Designing a minibinder against a bacterial DUF192 protein

The target is a bacterial protein containing a DUF192 domain, and the sequence used here may be just one domain of it. Its binding site combines a short stretch of helix, parts of strands and several loops.

Target sequence: MRRIVTGLLCVAACHSDAAEKPAPALAQGAVRFETARGPWVVRVEIAGDEASRARGLMYRRSLEPDRGMIFVFPASEEHTFWMHNTLIALDMIFLDEGRAVIGVVANAAPQTDTPRTVGRPSRYVVEVAAGDAAVHAVGPGTRAVFIGVPE

The binder is a 91-residue miniprotein that starts as: ERLERLYEEALRQVDELIAEVRRLIEENPDRPLYREIEEGLEAFKRFLEEARRLGLSGLQFRGVTGGDPAIIYARREGDRVYVVVEVEEEQ

In silico complex, binder last:
């Protein structure tokens, strides 16, 4: 059994008089959902490594309609999310390796730590402002096309 | 059964990290970072306990401290699980 502790250092370099530090800029792309109400294009920041996926949309004060983040995982597995330090309500859209929606966690409340999942393996998760999935009829079986997102 | 063992191991690692961070708090009482990491680990512990009670098999979690420079997560690699605290390094 092995424990990994990374960077457990006193990090003086991250302090400043402005208490908030922006997250590093992420690559961007888009996800087009092929919905019953027509195509819906979401512009996304791409969270492709463990640190960016763990941070997610934490501390964001707003998220415009049709904007979001796509979490790209290295393998298809069951994933469980929380809203720790997340200040805005979100919909979480889970996609399988074939880029089909397998479930949606709708209206996840800000700053709640209850586990959220759809109970099936996913390769991608798209987070958008709460309500956007319902407005655009995104649900299980909706297919998606990725534009500028690693597959 | 194997999932239960993975949760037990992750929770054990969280408890060890909490103990280590508490020592750092005692040694560095003027540093709010370590208290923020401890608070994040306690929240992550409660999150893992709830996921365990629900029987959730996804051990790839979004986790973070309450502060900027550190993130907390668990990742599964086959039959093993690792709880990681990452502190962002200066650029």

In the starting model, the binder's second helix lies against target Trp82 and Pro115, the following loop runs along target Glu78 to Asn85, and its first strand meets the target helix around Glu50. All structures and binding outcomes here are computed, not measured. Each variant is compared with its parent, the best design up to that point.

1. When introduced into this binder, valine 64 to serine has no predicted effect on binding. This loop valine packs against target Met58 and His84. Serine keeps the Met58 contact and a backbone hydrogen bond to His84, and adds bonds to Tyr59 and Asn85, while binder Arg62 loses its bond to target Thr86. The polar gains may simply offset the losses. Valine stays.

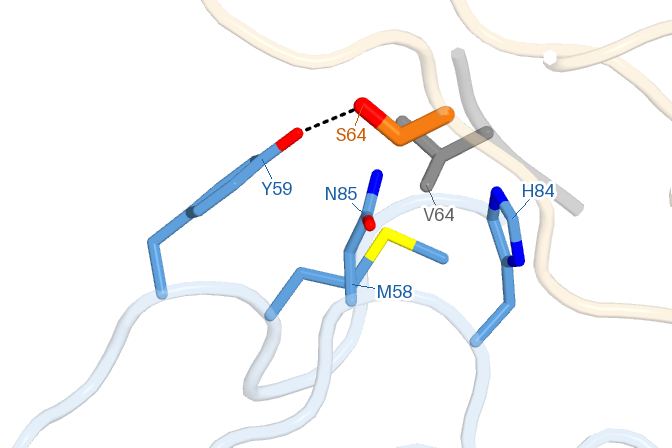
Valine 64 to serine beside target Met58, Tyr59, His84 and Asn85, with the old side chain gray, the new one orange and target residues blue. These views use one predicted model apiece and draw its polar contacts as dashes; the discussion ignores those that don't recur across predictions.

2. Glutamate 86 to asparagine, in the binder's second strand, is likely on par with the parent. The glutamate only grazes target Ala51, and the asparagine only grazes Arg2, Arg3 and Ile4. Binder Arg62 again loses its Thr86 bond. Neither side chain engages firmly, and the edit is dropped.

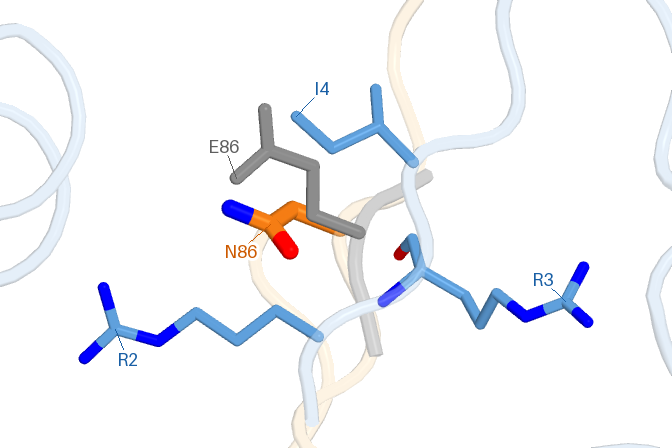
Glutamate 86 to asparagine near target Arg2, Arg3 and Ile4.

3. Should arginine 62 be changed to glycine, recognition of the target is expected to continue unaltered. This loop arginine packs on target Ala54, Phe71 and Phe81, hydrogen-bonds to Trp82 and Thr86, and forms a salt bridge with Glu127. Glycine holds none of these. The pose shifts, however, and binder Val64, Thr65 and Asp68 find new packing, which may compensate. The parent is unchanged.

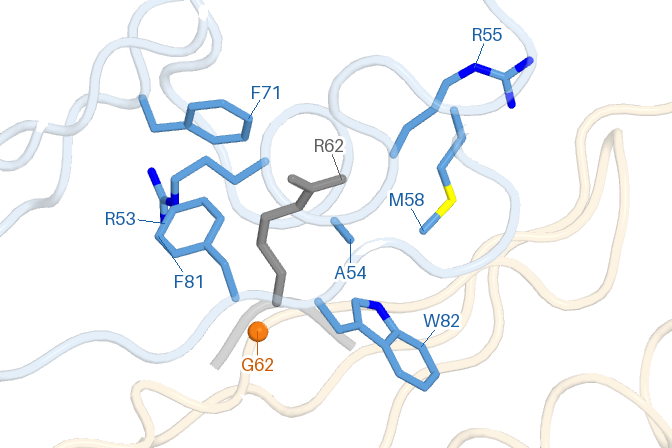
Arginine 62 to glycine among target residues including Ala54, Phe71, Phe81 and Trp82.

4. Isoleucine 71 to leucine, in the first strand, leaves predicted binding where it was. Both side chains pack on target Ala51, whose small nonpolar surface seems to accept either shape. Isoleucine is retained.

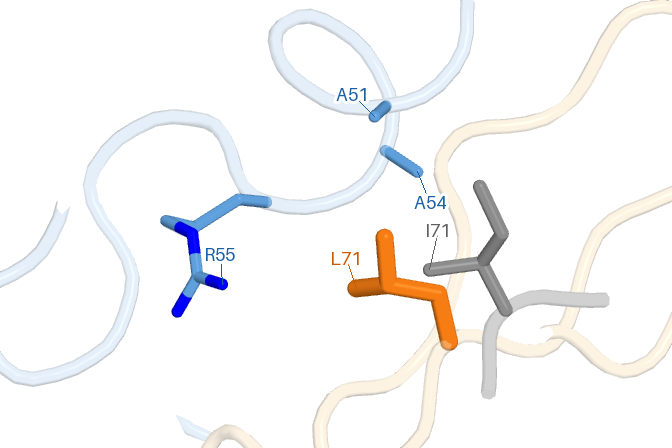
Isoleucine 71 to leucine beside target Ala51, Ala54 and Arg55.

5. Arginine 76 to tyrosine, further along that strand, likely matches the parent. Arginine just brushes target Glu77, and tyrosine finds no lasting partner. The pose moves, gaining packing on target Trp82 but losing contacts with Ala54 and Tyr59. The edit is not kept.

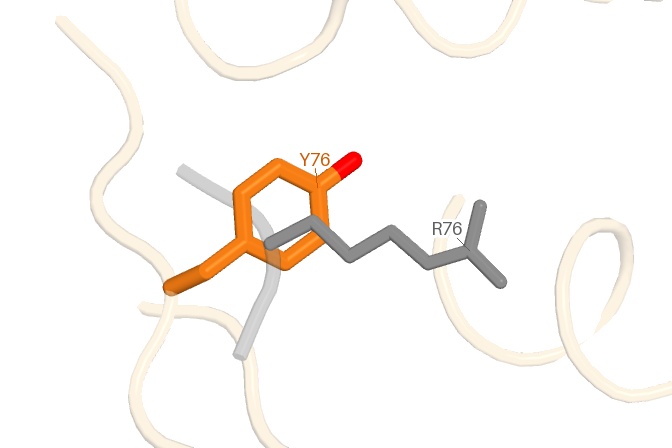
Arginine 76 to tyrosine, with no target residue close enough to draw.

6. Should proline 69 become aspartate and valine 87 become isoleucine, recognition is predicted to improve. Neither original residue has a steady target contact. In a shifted pose, Asp69 in the loop lightly touches target Arg55, and Ile87 in the second strand forms a backbone-to-backbone hydrogen bond with target Arg2. Binder Gln60 also reaches target Glu77, while bonds to Thr86 and Tyr59 are lost. Strand pairing and a favorable charge could both help, but the two edits cannot be credited separately. Both pass into the new parent.

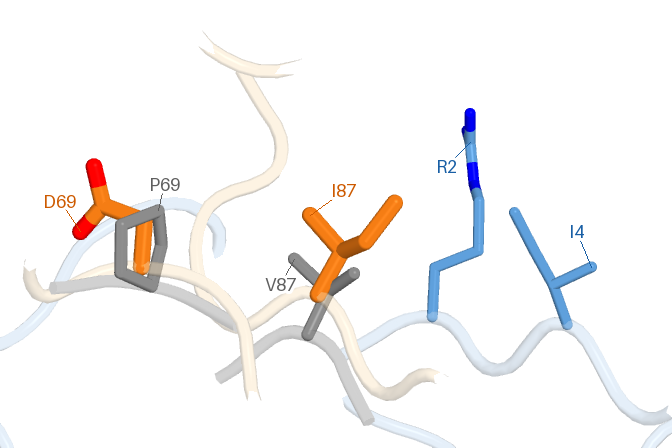
Valine 87 to isoleucine and proline 69 to aspartate, with target Arg2 and Ile4 drawn.

7. Introducing alanine 51 to tryptophan into the binder's second helix impairs predicted binding. Alanine packs on target Pro115, whereas with tryptophan the complex cannot be modelled with confidence. There are thus no reliable new contacts to interpret, though the large indole ring plausibly does not fit. The edit is discarded.

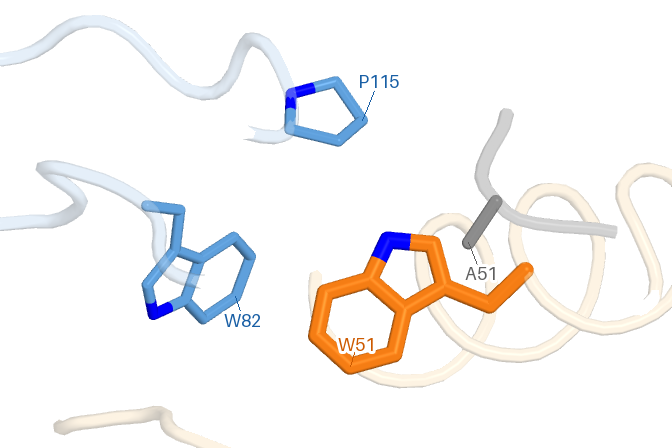
Binder alanine 51 to tryptophan near target Trp82 and Pro115.

8. Glutamate 90 to glutamine, near the binder's C terminus, is likely level with the parent. Glutamate skims target Arg2, Ala19 and Glu20, and glutamine skims His15, Ser16 and Lys21. A new backbone bond between binder Gly63 and target Ala54 brings no evident benefit. The charge at this peripheral position appears unimportant, and glutamate stays.

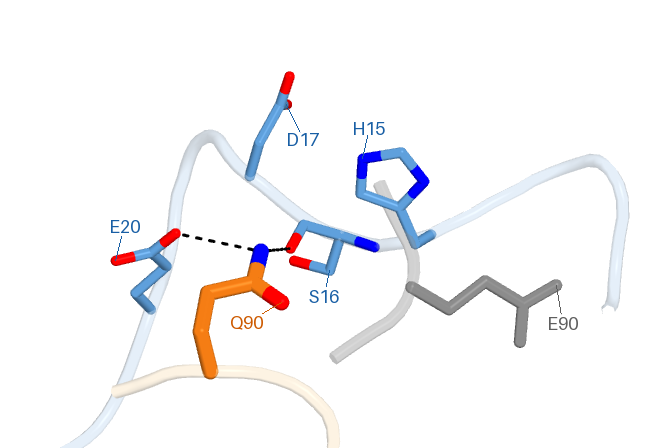
Glutamate 90 to glutamine near target His15, Ser16, Asp17 and Glu20.

9. With glycine 40 changed to glutamate, recognition is expected to improve. Glycine, in the second helix, hardly reaches target His84. Glutamate packs against it and hydrogen-bonds to both His84 and Asn85, whose side chains can donate bonds to a carboxylate. Elsewhere, packing appears on target Thr6 and Leu9, and binder Asp68 loses a backbone bond to target Arg55. The new hydrogen bonds probably explain the gain, perhaps helped by glutamate's greater helix propensity. This variant becomes the parent.

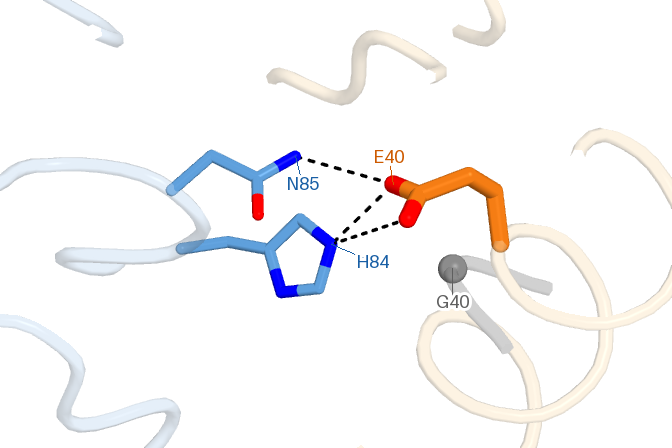
Glycine 40 to glutamate beside target His84 and Asn85.

10. When introduced into this parent, valine 64 to serine has no predicted effect. Valine now packs on target Arg55 and Met58. Serine gives up both, keeping the backbone bond to Asn85, while binder Phe47 gains contact with target Phe81. In both backgrounds, backbone bonding survives the edit and may matter more than the side chain. Valine remains.

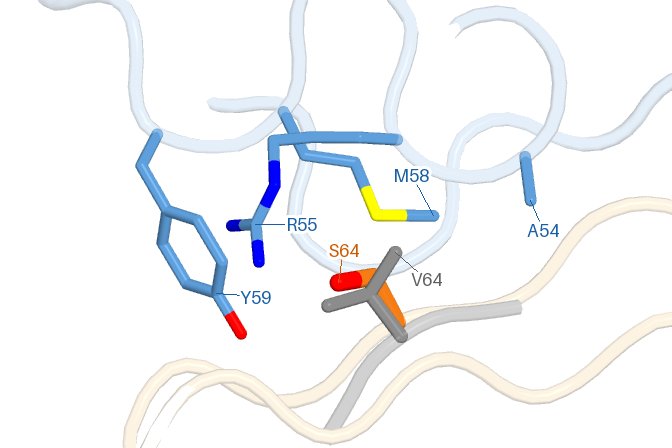
Valine 64 to serine near target Ala54, Arg55, Met58 and Tyr59.

11. Aspartate 68 to tyrosine, in the binder's loop, probably binds as well as the parent. The aspartate's salt bridge with target Arg55 gives way to ring packing on Ala19 and Glu20. Either the exchange is even or neither contact contributes much. Aspartate is kept.

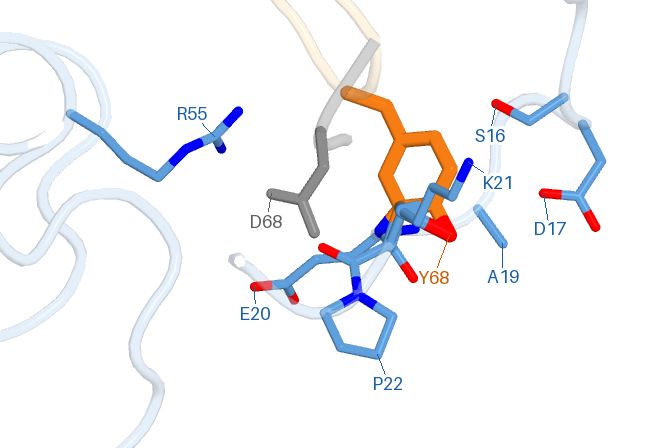
Aspartate 68 to tyrosine near target Ala19, Glu20 and Arg55.

12. Should binder alanine 51 become leucine, recognition is predicted to improve. Leucine keeps the contact with target Pro115 and extends to Thr80, although binder Phe47 and Gly58 lose their own contacts with that threonine. Taken with the tryptophan result, this suggests a space that alanine underfills and a flexible, medium-sized nonpolar side chain suits. Leucine is carried forward.

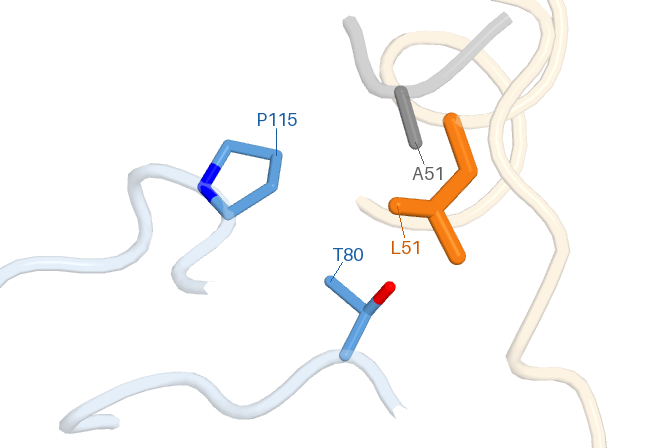
Binder alanine 51 to leucine beside target Thr80 and Pro115.

13. Isoleucine 72 to alanine, in the first strand, weakens predicted binding. Both residues make only glancing contact with target Ala54, so direct contacts do not explain the loss. The pose shifts, and isoleucine may be needed to support the binder's own fold. The parent stands.

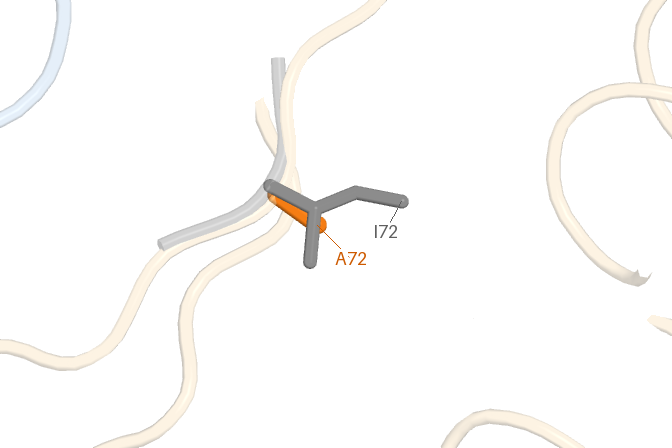
Isoleucine 72 to alanine, with no target residue near enough to be shown.

14. Glutamate 50 to leucine, in the binder's second helix, is likely no better or worse than the parent. Both pack on target Pro115, suggesting that this contact needs aliphatic carbons rather than charge. Added packing on target Met1 and Thr6 elsewhere makes no clear difference, and the edit is set aside.

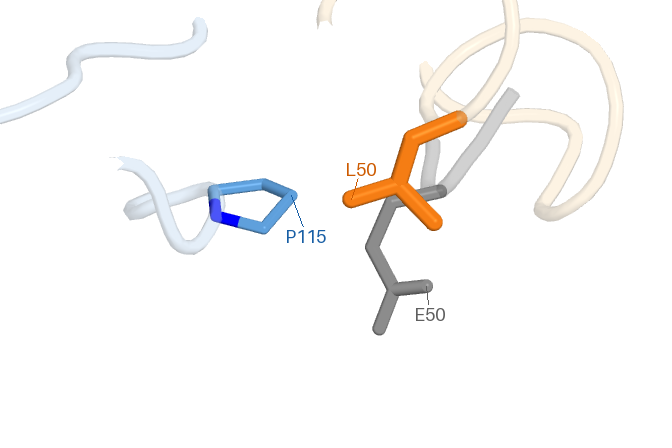
Binder glutamate 50 to leucine against target Pro115.

15. If phenylalanine 47 is changed to glutamine, recognition is expected to deteriorate. From the second helix, the phenyl ring spans target Trp82 and Pro115, while glutamine reaches only Trp82. A polar amide is probably a poor substitute against these two rings, and new loop contacts with target Phe73, Met58 and Tyr59 do not make up for it. Phenylalanine stays.

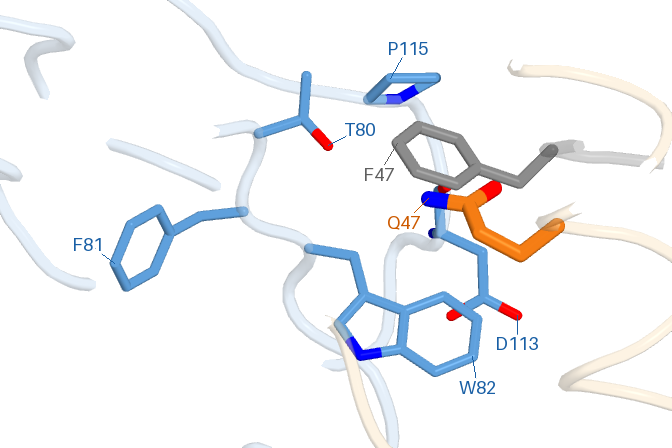
Phenylalanine 47 to glutamine near target Thr80, Phe81, Trp82 and Pro115.

16. When introduced into the present parent, arginine 62 to glycine improves predicted binding. The Phe81 packing and Glu127 salt bridge disappear, but the backbone bond to target Trp82 survives, unlike in variant 3. Binder Phe61 takes over Phe81, Val64 packs on target Met58 and Gly66 bonds to target Tyr59, while Tyr73 loses target Ala54. Removing the long side chain may let the loop settle closer, a benefit that seems to depend on the surrounding sequence. Glycine enters the parent.

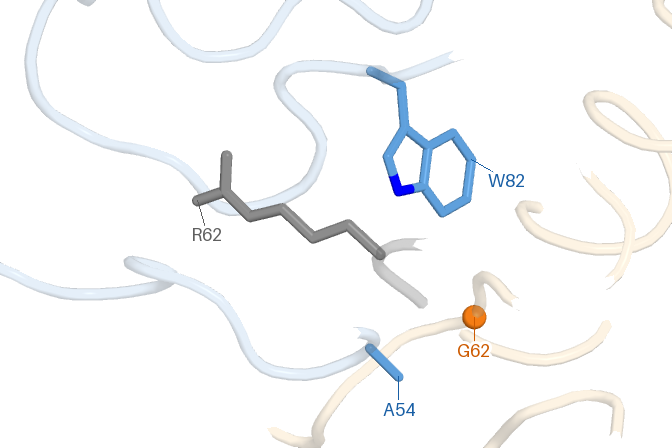
Arginine 62 to glycine beside target Ala54 and Trp82.

17. Serine 57 to arginine together with glycine 63 to valine, both in the loop, is likely on par with the parent. Serine hydrogen-bonds to target Glu78 and Thr80, while arginine merely packs on Glu78, despite their opposite charges. Valine turns glycine's faint contacts into packing on target Met58, Trp82 and His84. Binder Phe61 moves from target Phe81 to Trp82, and Ile71 loses target Arg55. A loss and a gain may cancel, but neither edit is tested alone, and neither is kept.

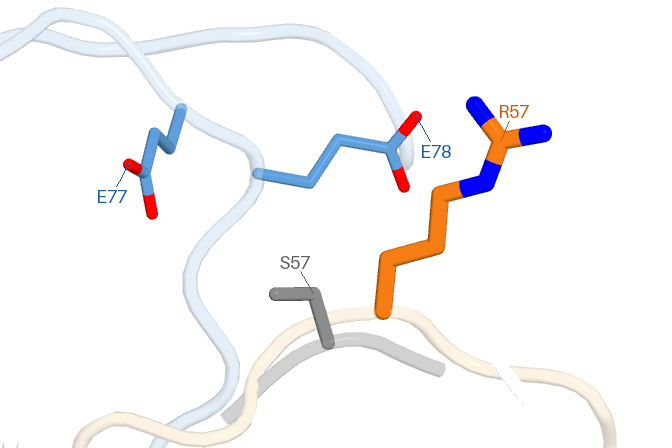
Serine 57 to arginine beside target Glu77 and Glu78.

18. Should glycine 66 become proline, recognition is predicted to stay the same. This loop glycine makes a backbone hydrogen bond to target Tyr59. Proline, which has no amide hydrogen, packs on that tyrosine instead, apparently an even trade. Glycine is retained.

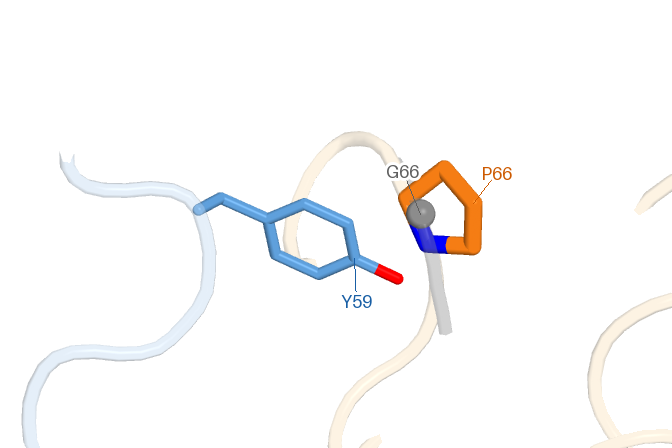
Glycine 66 to proline beside target Tyr59.

The best design is variant 16, which carries Glu40, Leu51, Gly62, Asp69 and Ile87. It is predicted to bind far better than the starting design, and its interface is modelled with confidence.

Final sequence: ERLERLYEEALRQVDELIAEVRRLIEENPDRPLYREIEEELEAFKRFLEELRRLGLSGLQFGGVTGGDDAIIYARREGDRVYVVVEIEEEQ

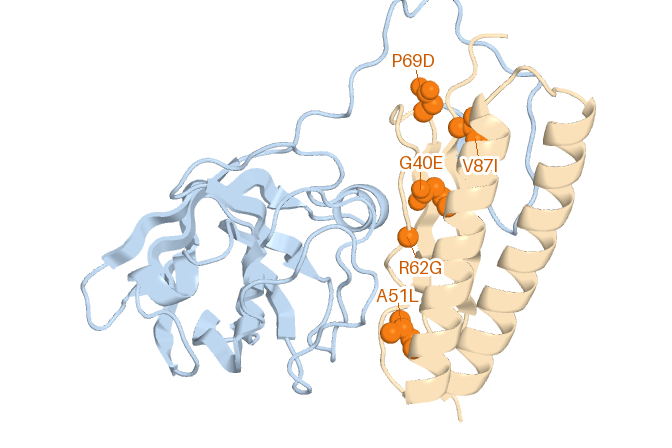
The whole final complex, with the target pale blue, the binder pale orange and side chains that differ from the start as orange spheres.

For this target, the predictions favor nonpolar packing on Thr80, Trp82 and Pro115, supplied by an aromatic ring at binder position 47 and a leucine-sized side chain at 51. They also favor a hydrogen-bond acceptor such as glutamate at binder position 40, facing target His84 and Asn85.

The binder's loop appears to work largely through backbone bonds to target Thr80, Trp82, Asn85 and Tyr59, with Phe61 packing on target Phe81 and, in the improved background, glycine preferred at 62. The second strand pairs with target Arg2 and Ile4 through binder Ile87 and Val85, though Ile87 is supported only jointly with Asp69.

Binder positions 50, 64, 66, 68, 71, 76, 86 and 90 tolerate the replacements tried. The predictions argue against a ring as bulky as tryptophan at 51, a polar side chain such as glutamine at 47, and trimming Ile72, even though it scarcely meets the target.